# Nanobody swaps against a PqqD family protein

The target is a PqqD family protein from Nocardioides, or possibly one domain of it.

Target sequence: MTTYAIADDIAWVSREELDAGGLPVAYVAPLPHGPAVVLEGSACLVWLLVAQGGTLEEIVEEAAELAGLAPSEVAADVEVLLTDLVAMGVVRTQ

Starting nanobody, numbered sequentially along the chain: QVQLVETGGGLVQPGGSLRLSCTASGFTISDHAMTWYRQAPGKQRELVAVIGATGSDANYTDSVRGRFTISRDNTKNMVYLQMNSLKPEDTAVYYCNVFLGDSWGQGTQVTVSS

Folding the sequences together gives this model.
């Protein structure tokens, strides 16, 4: 099965210490000099799931749990985001 | 080009109601979960509601549960937020977005004041 993980030479930091109801954020940048990508809210949460490594199905299930929705209701969104992150070179498949 | 345009905001007294609309263009919303967020002055943007791609499943932040209803019309490419029993703390600029999207519109101002 295909798994997703953070690509090599990527620096990132996340801030999950926002107030209740505030949006978490991750700042992600290729090293040594790449434009930073900012991932806010649910996108930050998906980034954190990718950082643990996992299959599409595992990431979808966890994203759905965080949203309080059935997995089928968010699967396409997760797939699109992962595809974009791979295209940007910040996430790799393995 | 992906665009999201929020409308329907305004000034309302506490206890009042408003219905917000979000028109999407440049993509179809039918495969996407859709969200409403809000941002009060000096605060960070916060999630308000999310509706699944089919519209059969929705979730809300605790402070609005039972008062706000998110809905969608995939044939019109639109998302709605019905806001009832409005409180001063609901005052904010409201934004819609794709669940995992990072393209933001200008938002629509909601002001709840006596």
């Amino acid at each position: 099965m295909t798994t997703y993980a953070i690509a090599d030479d990527i620096a990132w930091v996340s801030r999950e210490e926002l107030d209740a109801g505030g949006l978490p954020v991750a700042y992600v940048a290729p090293l040594p000099h790449g434009p930073a990508v900012v991932l806010e809210g649910s996108a930050c949460l998906v980034w954190l799931l990718v950082a643990q490594g996992g299959t599409l199905e595992e990431i979808v299930e966890e994203a759905a749990e965080l949203a309080g929705l059935a997995p089928s209701e968010v699967a396409a969104d997760v797939e699109v985001l992962l595809t974009d992150l791979v295209a940007m070179g910040v996430v790799r498949t393995q | 080009q992906v665009q999201l345009v929020e409308t329907g905001g305004g000034l309302v007294q506490p206890g009042g109601s408003l219905r917000l609309s979000c028109t999407a263009s440049g993509f179809t919303i039918s495969d996407h979960a859709m969200t409403w967020y809000r941002q009060a002055p000096g605060k960070q943007r916060e999630l308000v509601a999310v509706i699944g791609a089919t519209g059969s499943d929705a979730n809300y932040t605790d402070s609005v549960r039972g008062r706000f209803t998110i809905s969608r019309d995939n044939t019109k490419n639109m998302v709605y937020l019905q806001m009832n029993s409005l409180k001063p703390e609901d005052t904010a600029v409201y934004y819609c977005n794709v669940f995992l999207g990072d393209s933001w519109g200008q938002g629509t101002q909601v002001t709840v004041s006596s």

All structures and binding effects here come from computation, and none is measured.

## Leucine 100 to valine

Is swapping the binder's leucine 100 to valine predicted to impair binding? No, predicted binding improves, and this variant becomes the parent, the best design so far and the base for further swaps.

In the CDR3 loop, Leu100 rests against the target's Ser42, Val46, Asp77, Val78 and Leu81. Valine keeps only Ser42, Asp77 and Leu81. A shorter hydrophobic side chain may fit more comfortably, though the contacts alone do not explain the gain.

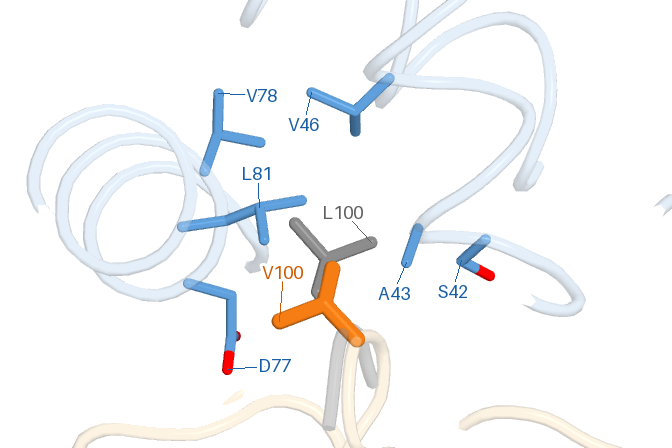
Leucine 100 to valine near the target's Ser42, Asp77 and Leu81, with the old side chain gray, the new one orange and target residues blue. In every panel, a dashed line is a polar contact in that particular model; a bond that most other predictions lack is treated as absent in the text.

## Glycine 52 to asparagine

Does swapping glycine 52 to asparagine give the target a stronger predicted partner than the parent? No, a far weaker one.

The binder's Gly52, in CDR2, only grazes the target's Leu69 and Glu73. With asparagine, no reliable bound structure emerges. Glycine has no side chain and bends readily, so this spot may need the space or the flexibility.

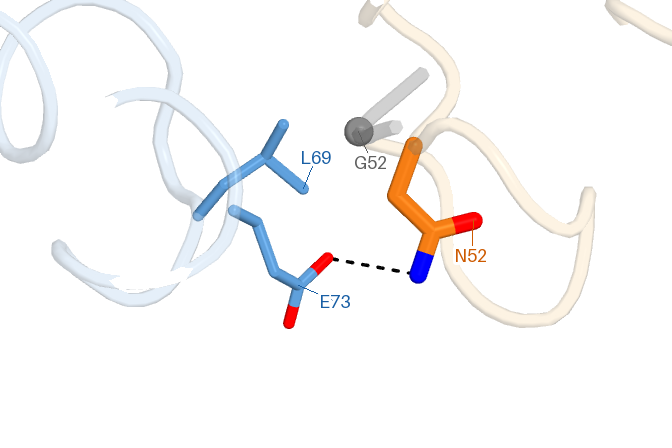
Glycine 52 to asparagine beside the target's Leu69 and Glu73.

## Aspartate 57 to tyrosine

Can the aspartate 57 to tyrosine variant out-bind the parent? No, it is predicted to fall short.

The binder's Asp57, in CDR2, lies against the target's Leu69 and Glu73 and hydrogen-bonds to the backbone of Ala70. Tyrosine touches Ala70 and Glu73 but gives up that bond and the Leu69 contact. The binder's Ser56 also loses its hydrogen bond to Glu73, suggesting that the ring disturbs the loop.

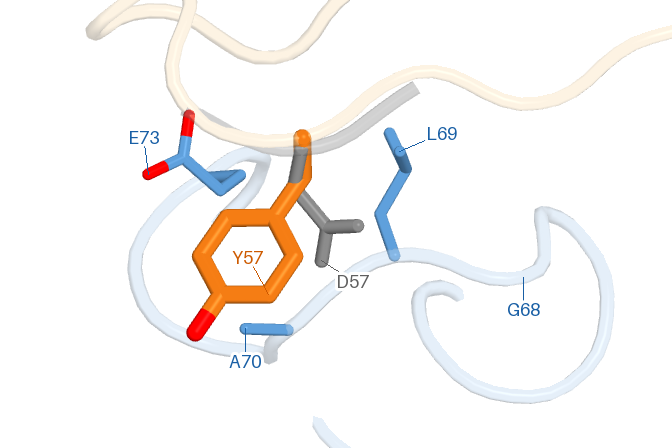
Aspartate 57 to tyrosine near the target's Leu69, Ala70 and Glu73.

## Aspartate 31 to glutamate, asparagine 59 to tyrosine, valine 100 to arginine

With aspartate 31 to glutamate, asparagine 59 to tyrosine and valine 100 to arginine, is binding modelled as tighter or looser? Much looser than the parent's.

The binder's Asp31, in CDR1, hardly reaches the target, while its Asn59, in CDR2, hydrogen-bonds to the target's Ala67 backbone and touches Gly68. The variant has no dependable pose. Losing that bond or forcing a long, charged arginine into valine's place could hurt, but no swap is isolated.

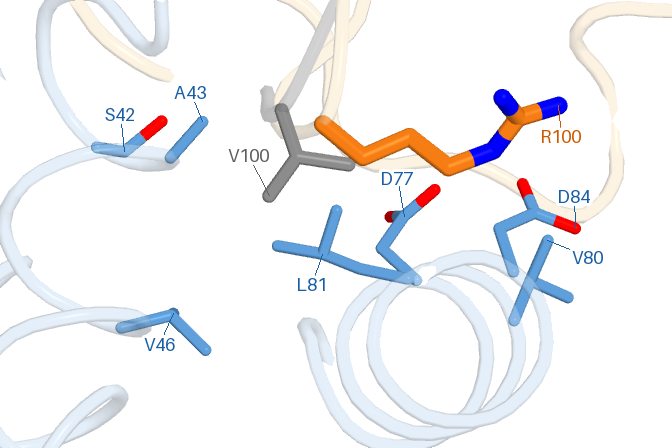
Valine 100 to arginine near the target's Ser42, Asp77 and Leu81.

## Alanine 58 to isoleucine

Is the alanine 58 to isoleucine variant predicted to be better, worse or tied with the parent? Far worse.

Both side chains at this CDR2 position only skim the target's Leu69. Elsewhere, the binder's Asp57 ends up near the target's Glu73, another negative charge, and the binder's Phe99 loses contact with the target's Asp77. The added bulk may shift how the binder sits.

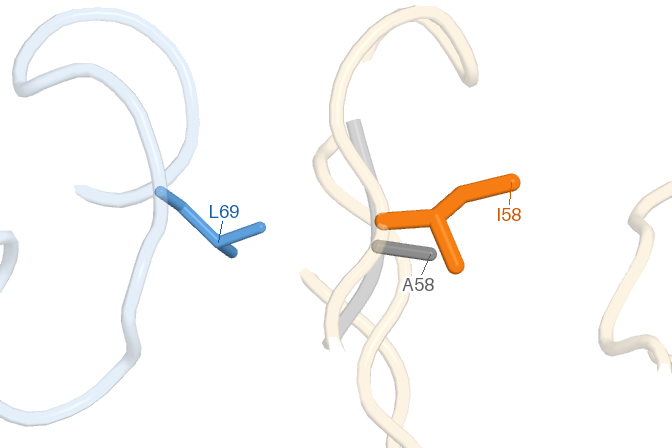
Alanine 58 to isoleucine beside the target's Leu69.

## Glycine 55 to arginine

Does swapping glycine 55 to arginine reduce the binder's computed affinity? Yes, it seems to decrease.

The binder's Gly55 is barely in contact with the target's Glu73. Arginine bonds to that glutamate through its backbone but forms no salt bridge. Among its CDR2 neighbors, Thr54 loses packing and Ser56 a hydrogen bond with Glu73, while Asp57 leaves the target's Leu69 and nears Glu73's like charge. Glycine probably helps shape this turn.

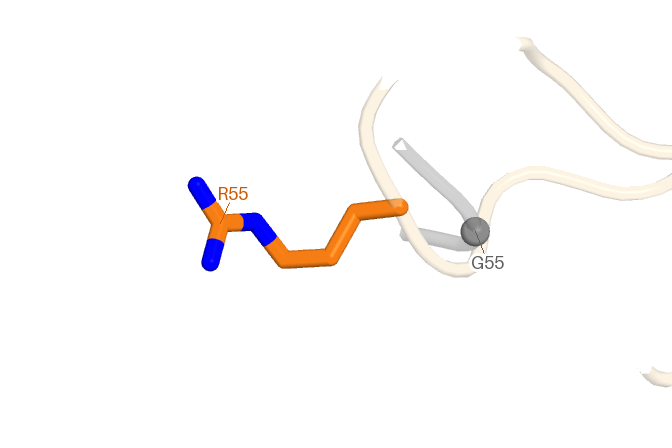
Glycine 55 to arginine, with no target residue close enough to be drawn.

## Alanine 53 to glutamine, threonine 54 to serine, aspartate 57 to arginine

Do alanine 53 to glutamine, threonine 54 to serine and aspartate 57 to arginine together impair binding? Yes, predicted binding is impaired.

In CDR2, Gln53 keeps alanine's backbone hydrogen bonds to the target's Glu73 and adds packing there. Ser54 keeps threonine's bonds to Glu73 but not its packing. Arg57 touches the target's Leu69 and Ala70 without bonding to the Ala70 backbone. That missing bond may matter, though the effects cannot be separated.

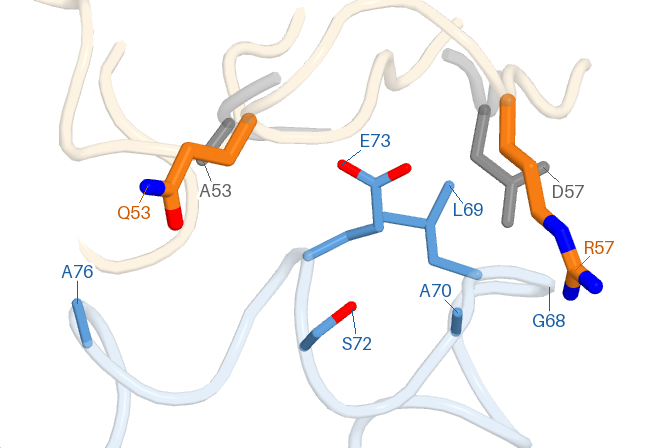
Aspartate 57 to arginine and alanine 53 to glutamine near the target's Leu69, Ala70 and Glu73.

## Aspartate 57 to leucine

Would aspartate 57 to leucine make a stronger partner for the target than the parent? No, the prediction is a much weaker one.

The binder's Leu57 lies against the target's Leu69 and Ala70, but loses the Glu73 contact, and its side chain cannot hydrogen-bond to the Ala70 backbone. Hydrophobic contact apparently does not replace a polar group here.

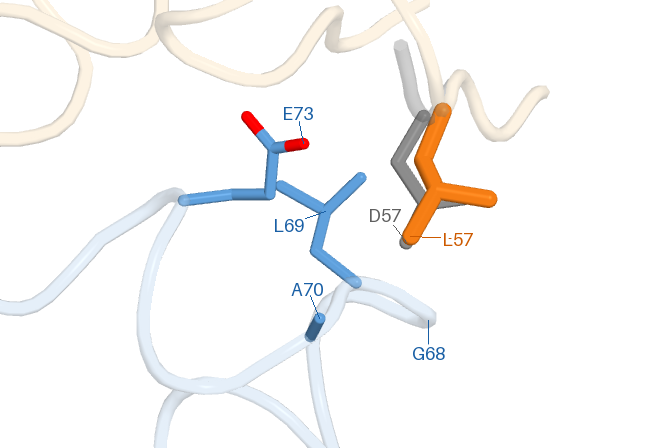
Aspartate 57 to leucine near the target's Leu69, Ala70 and Glu73.

## Threonine 54 to serine, aspartate 57 to tyrosine, valine 100 to leucine

Can a variant combining threonine 54 to serine, aspartate 57 to tyrosine and valine 100 to leucine out-bind the parent? No, it is expected to fall far short.

The binder again loses its hydrogen bonds from position 57 to the target's Ala70 and from Ser56 to Glu73, and Ser54 does not pack against Glu73. Leu100 regains the target's Val46 and Val78. Tyr57 and Leu100 have each fared worse in single comparisons, so their costs plausibly add up.

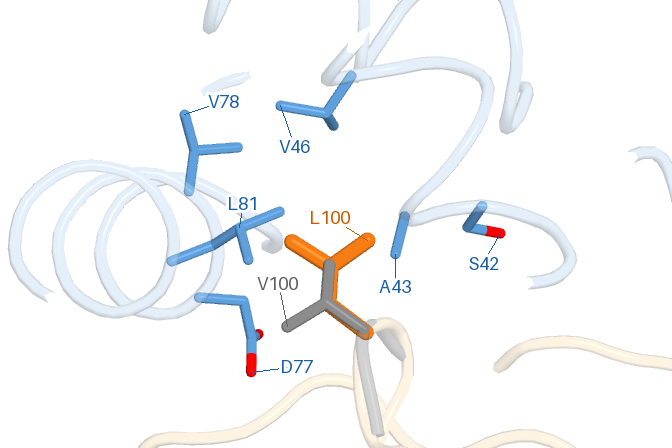
Valine 100 to leucine near the target's Ser42, Val46, Asp77, Val78 and Leu81.

## Threonine 54 to serine

Does threonine 54 to serine alone tighten or loosen predicted binding? Neither; it is about the same, and the parent stays.

Serine retains the backbone and side-chain hydrogen bonds from binder position 54 to the target's Glu73. Threonine's packing and the neighboring Ser56 bond to Glu73 disappear at no evident cost, so the methyl group seems dispensable.

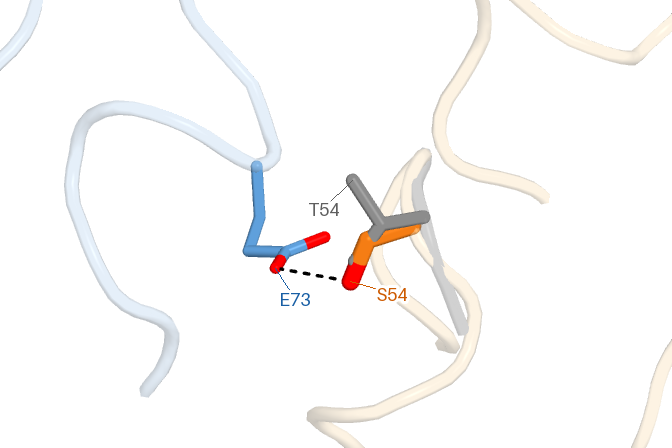
Threonine 54 to serine beside the target's Glu73.

## Glycine 52 to arginine, alanine 53 to proline, valine 98 to methionine

Do glycine 52 to arginine, alanine 53 to proline and valine 98 to methionine leave predicted binding better, worse or tied? Far worse.

No trustworthy complex is modelled. Arginine could crowd the binder's position 52, and proline lacks the backbone NH that Ala53 can offer the target's Glu73. The binder's Val98, in CDR3, only brushes the target's Asp77. Any of these swaps could contribute.

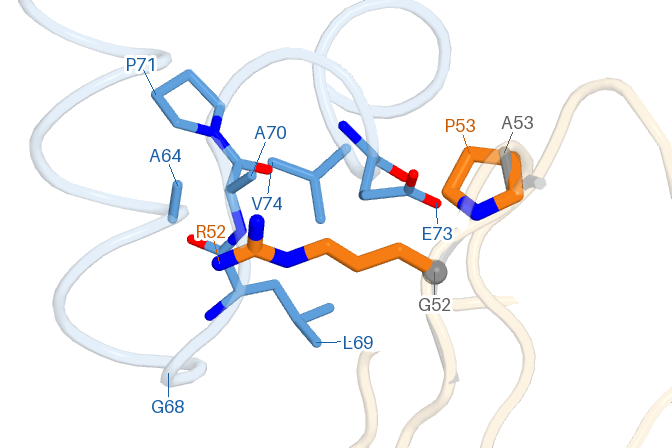
Glycine 52 to arginine and alanine 53 to proline, laid onto the parent's pose near the target's Leu69, Glu73 and Val74.

## Alanine 53 to histidine, threonine 54 to serine, aspartate 57 to serine

Do alanine 53 to histidine, threonine 54 to serine and aspartate 57 to serine reduce affinity? No, computed affinity increases, and all three carry forward in a new parent.

The binder's His53 keeps the backbone bonds to the target's Glu73, packs against it and adds a hydrogen bond to the Ser72 backbone. Ser54 still bonds to Glu73. Ser57 makes only faint contact but removes a negative charge near that glutamate. Since Ser54 alone is neutral, the gain likely involves His53, Ser57 or both.

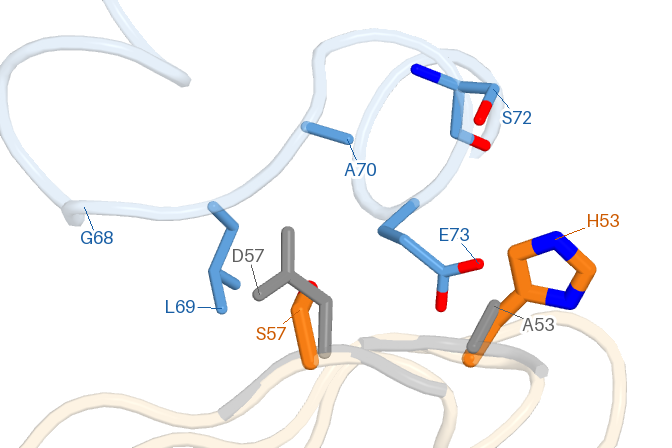
Aspartate 57 to serine and alanine 53 to histidine near the target's Leu69, Ala70, Ser72 and Glu73.

## Phenylalanine 99 to aspartate

Is phenylalanine 99 to aspartate expected to impair binding? Yes, severely.

The binder's Phe99, in CDR3, nestles against the target's Ser42, Ala67, Val74 and Asp77, and its backbone bonds to Ser42. Aspartate yields no credible pose, probably because it removes the ring and brings a negative charge toward Asp77.

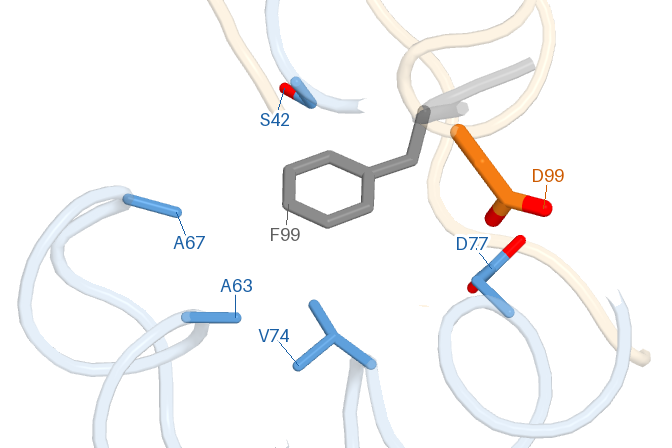
Phenylalanine 99 to aspartate, laid onto the parent's pose near the target's Ser42, Ala67, Val74 and Asp77.

## Serine 57 to alanine

Does serine 57 to alanine offer the target a stronger partner than the parent? No, a weaker one is predicted.

The binder's Ser57 lightly touches the target's Leu69, Ala70 and Glu73, while alanine grazes only Leu69. Such faint contacts explain little, but the lost hydroxyl fits a preference for a small polar residue.

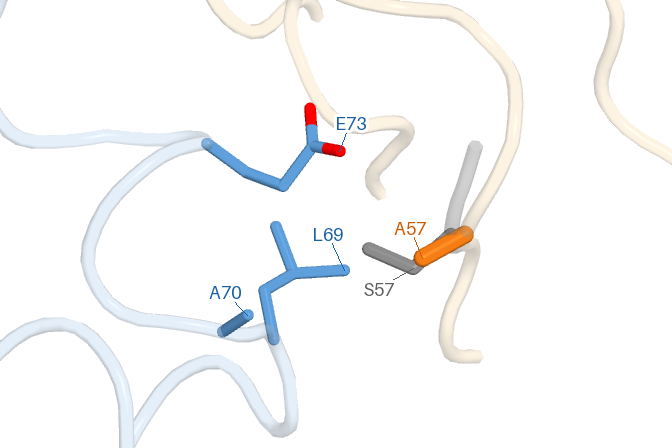
Serine 57 to alanine near the target's Leu69, Ala70 and Glu73.

## Serine 57 to tyrosine, alanine 58 to serine, phenylalanine 99 to tyrosine

Can serine 57 to tyrosine, alanine 58 to serine and phenylalanine 99 to tyrosine together beat the parent? No, predicted binding falls far short.

The variant finds no convincing pose. The binder's Tyr57 has already fared poorly, Ser58 changes a position with little target contact, and Tyr99 may bury a hydroxyl near the target's Ala67 and Val74. Their separate effects are unknown.

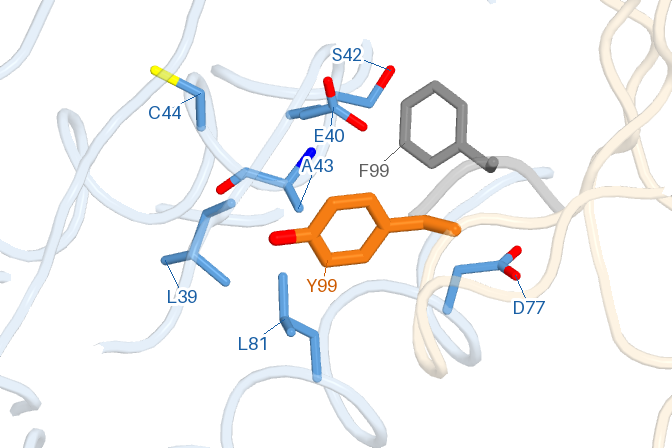
Phenylalanine 99 to tyrosine, laid onto the parent's pose near the target's Ser42, Ala43, Asp77 and Leu81.

## Phenylalanine 99 to tryptophan

Is the phenylalanine 99 to tryptophan variant modelled to bind more tightly or more loosely than the parent? More tightly, and the swap is kept.

The binder's Trp99 preserves phenylalanine's contacts, reaches the target's Val78 and adds a side-chain hydrogen bond to Ser42. The larger ring and its NH seem to suit this partly hydrophobic, partly polar site, although the binder's Val100 loses contact with the target's Asp77.

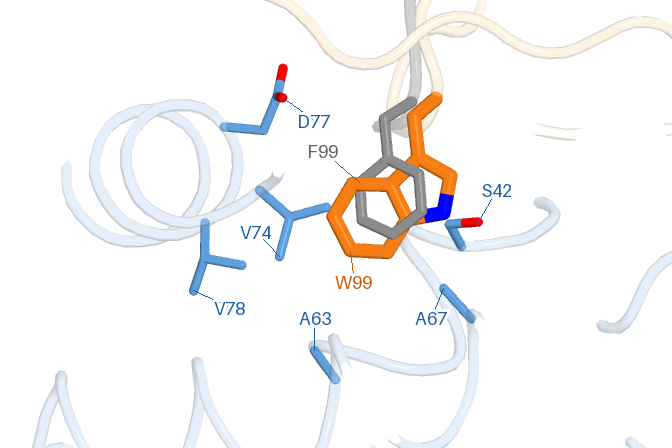
Phenylalanine 99 to tryptophan among the target's Ser42, Ala67, Val74, Asp77 and Val78.

## What this target wants from a binder

The best design carries the swaps to His53, Ser54, Ser57, Trp99 and Val100. Its modelled interface is confident, and its predicted binding far exceeds that of the starting design.

Final sequence: QVQLVETGGGLVQPGGSLRLSCTASGFTISDHAMTWYRQAPGKQRELVAVIGHSGSSANYTDSVRGRFTISRDNTKNMVYLQMNSLKPEDTAVYYCNVWVGDSWGQGTQVTVSS

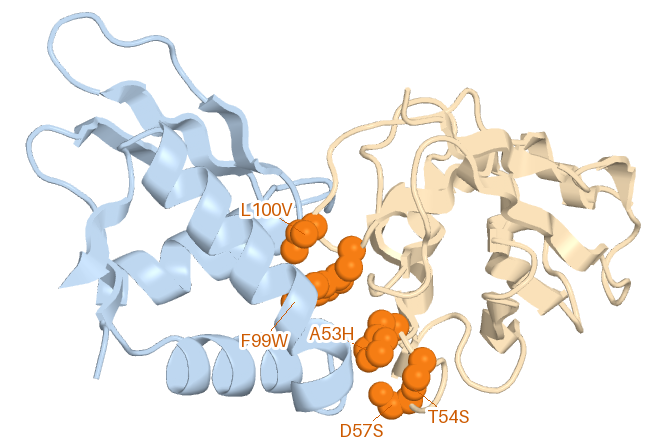
The final complex, with the target pale blue, the binder pale orange and the side chains that differ from the start as orange spheres.

In the binder's CDR3, the predictions favor a large aromatic at 99, best tryptophan, and a compact hydrophobic valine at 100, which ends up against the target's Ser42, Ala43 and Leu81.

In CDR2, they favor hydrogen bonds to the target's Glu73, from the backbone of the binder's His53, from serine or threonine at 54 and from Ser56. Binder position 57 suits a small polar side chain: in the final model its serine touches the target's Leu69 and bonds to the Ala70 backbone.

Other contacts persist without being tested singly. The binder's His32 and Ala33 bond to the target's Asp77 and its Asn59 to the Ala67 backbone, while its Tyr37 and Val50 rest on the target's Leu23 and Leu69, respectively.

The predictions argue against replacing the binder's Gly52 or Gly55, adding bulk at 58, using large or purely hydrophobic side chains at 57, and placing a negative charge at 99.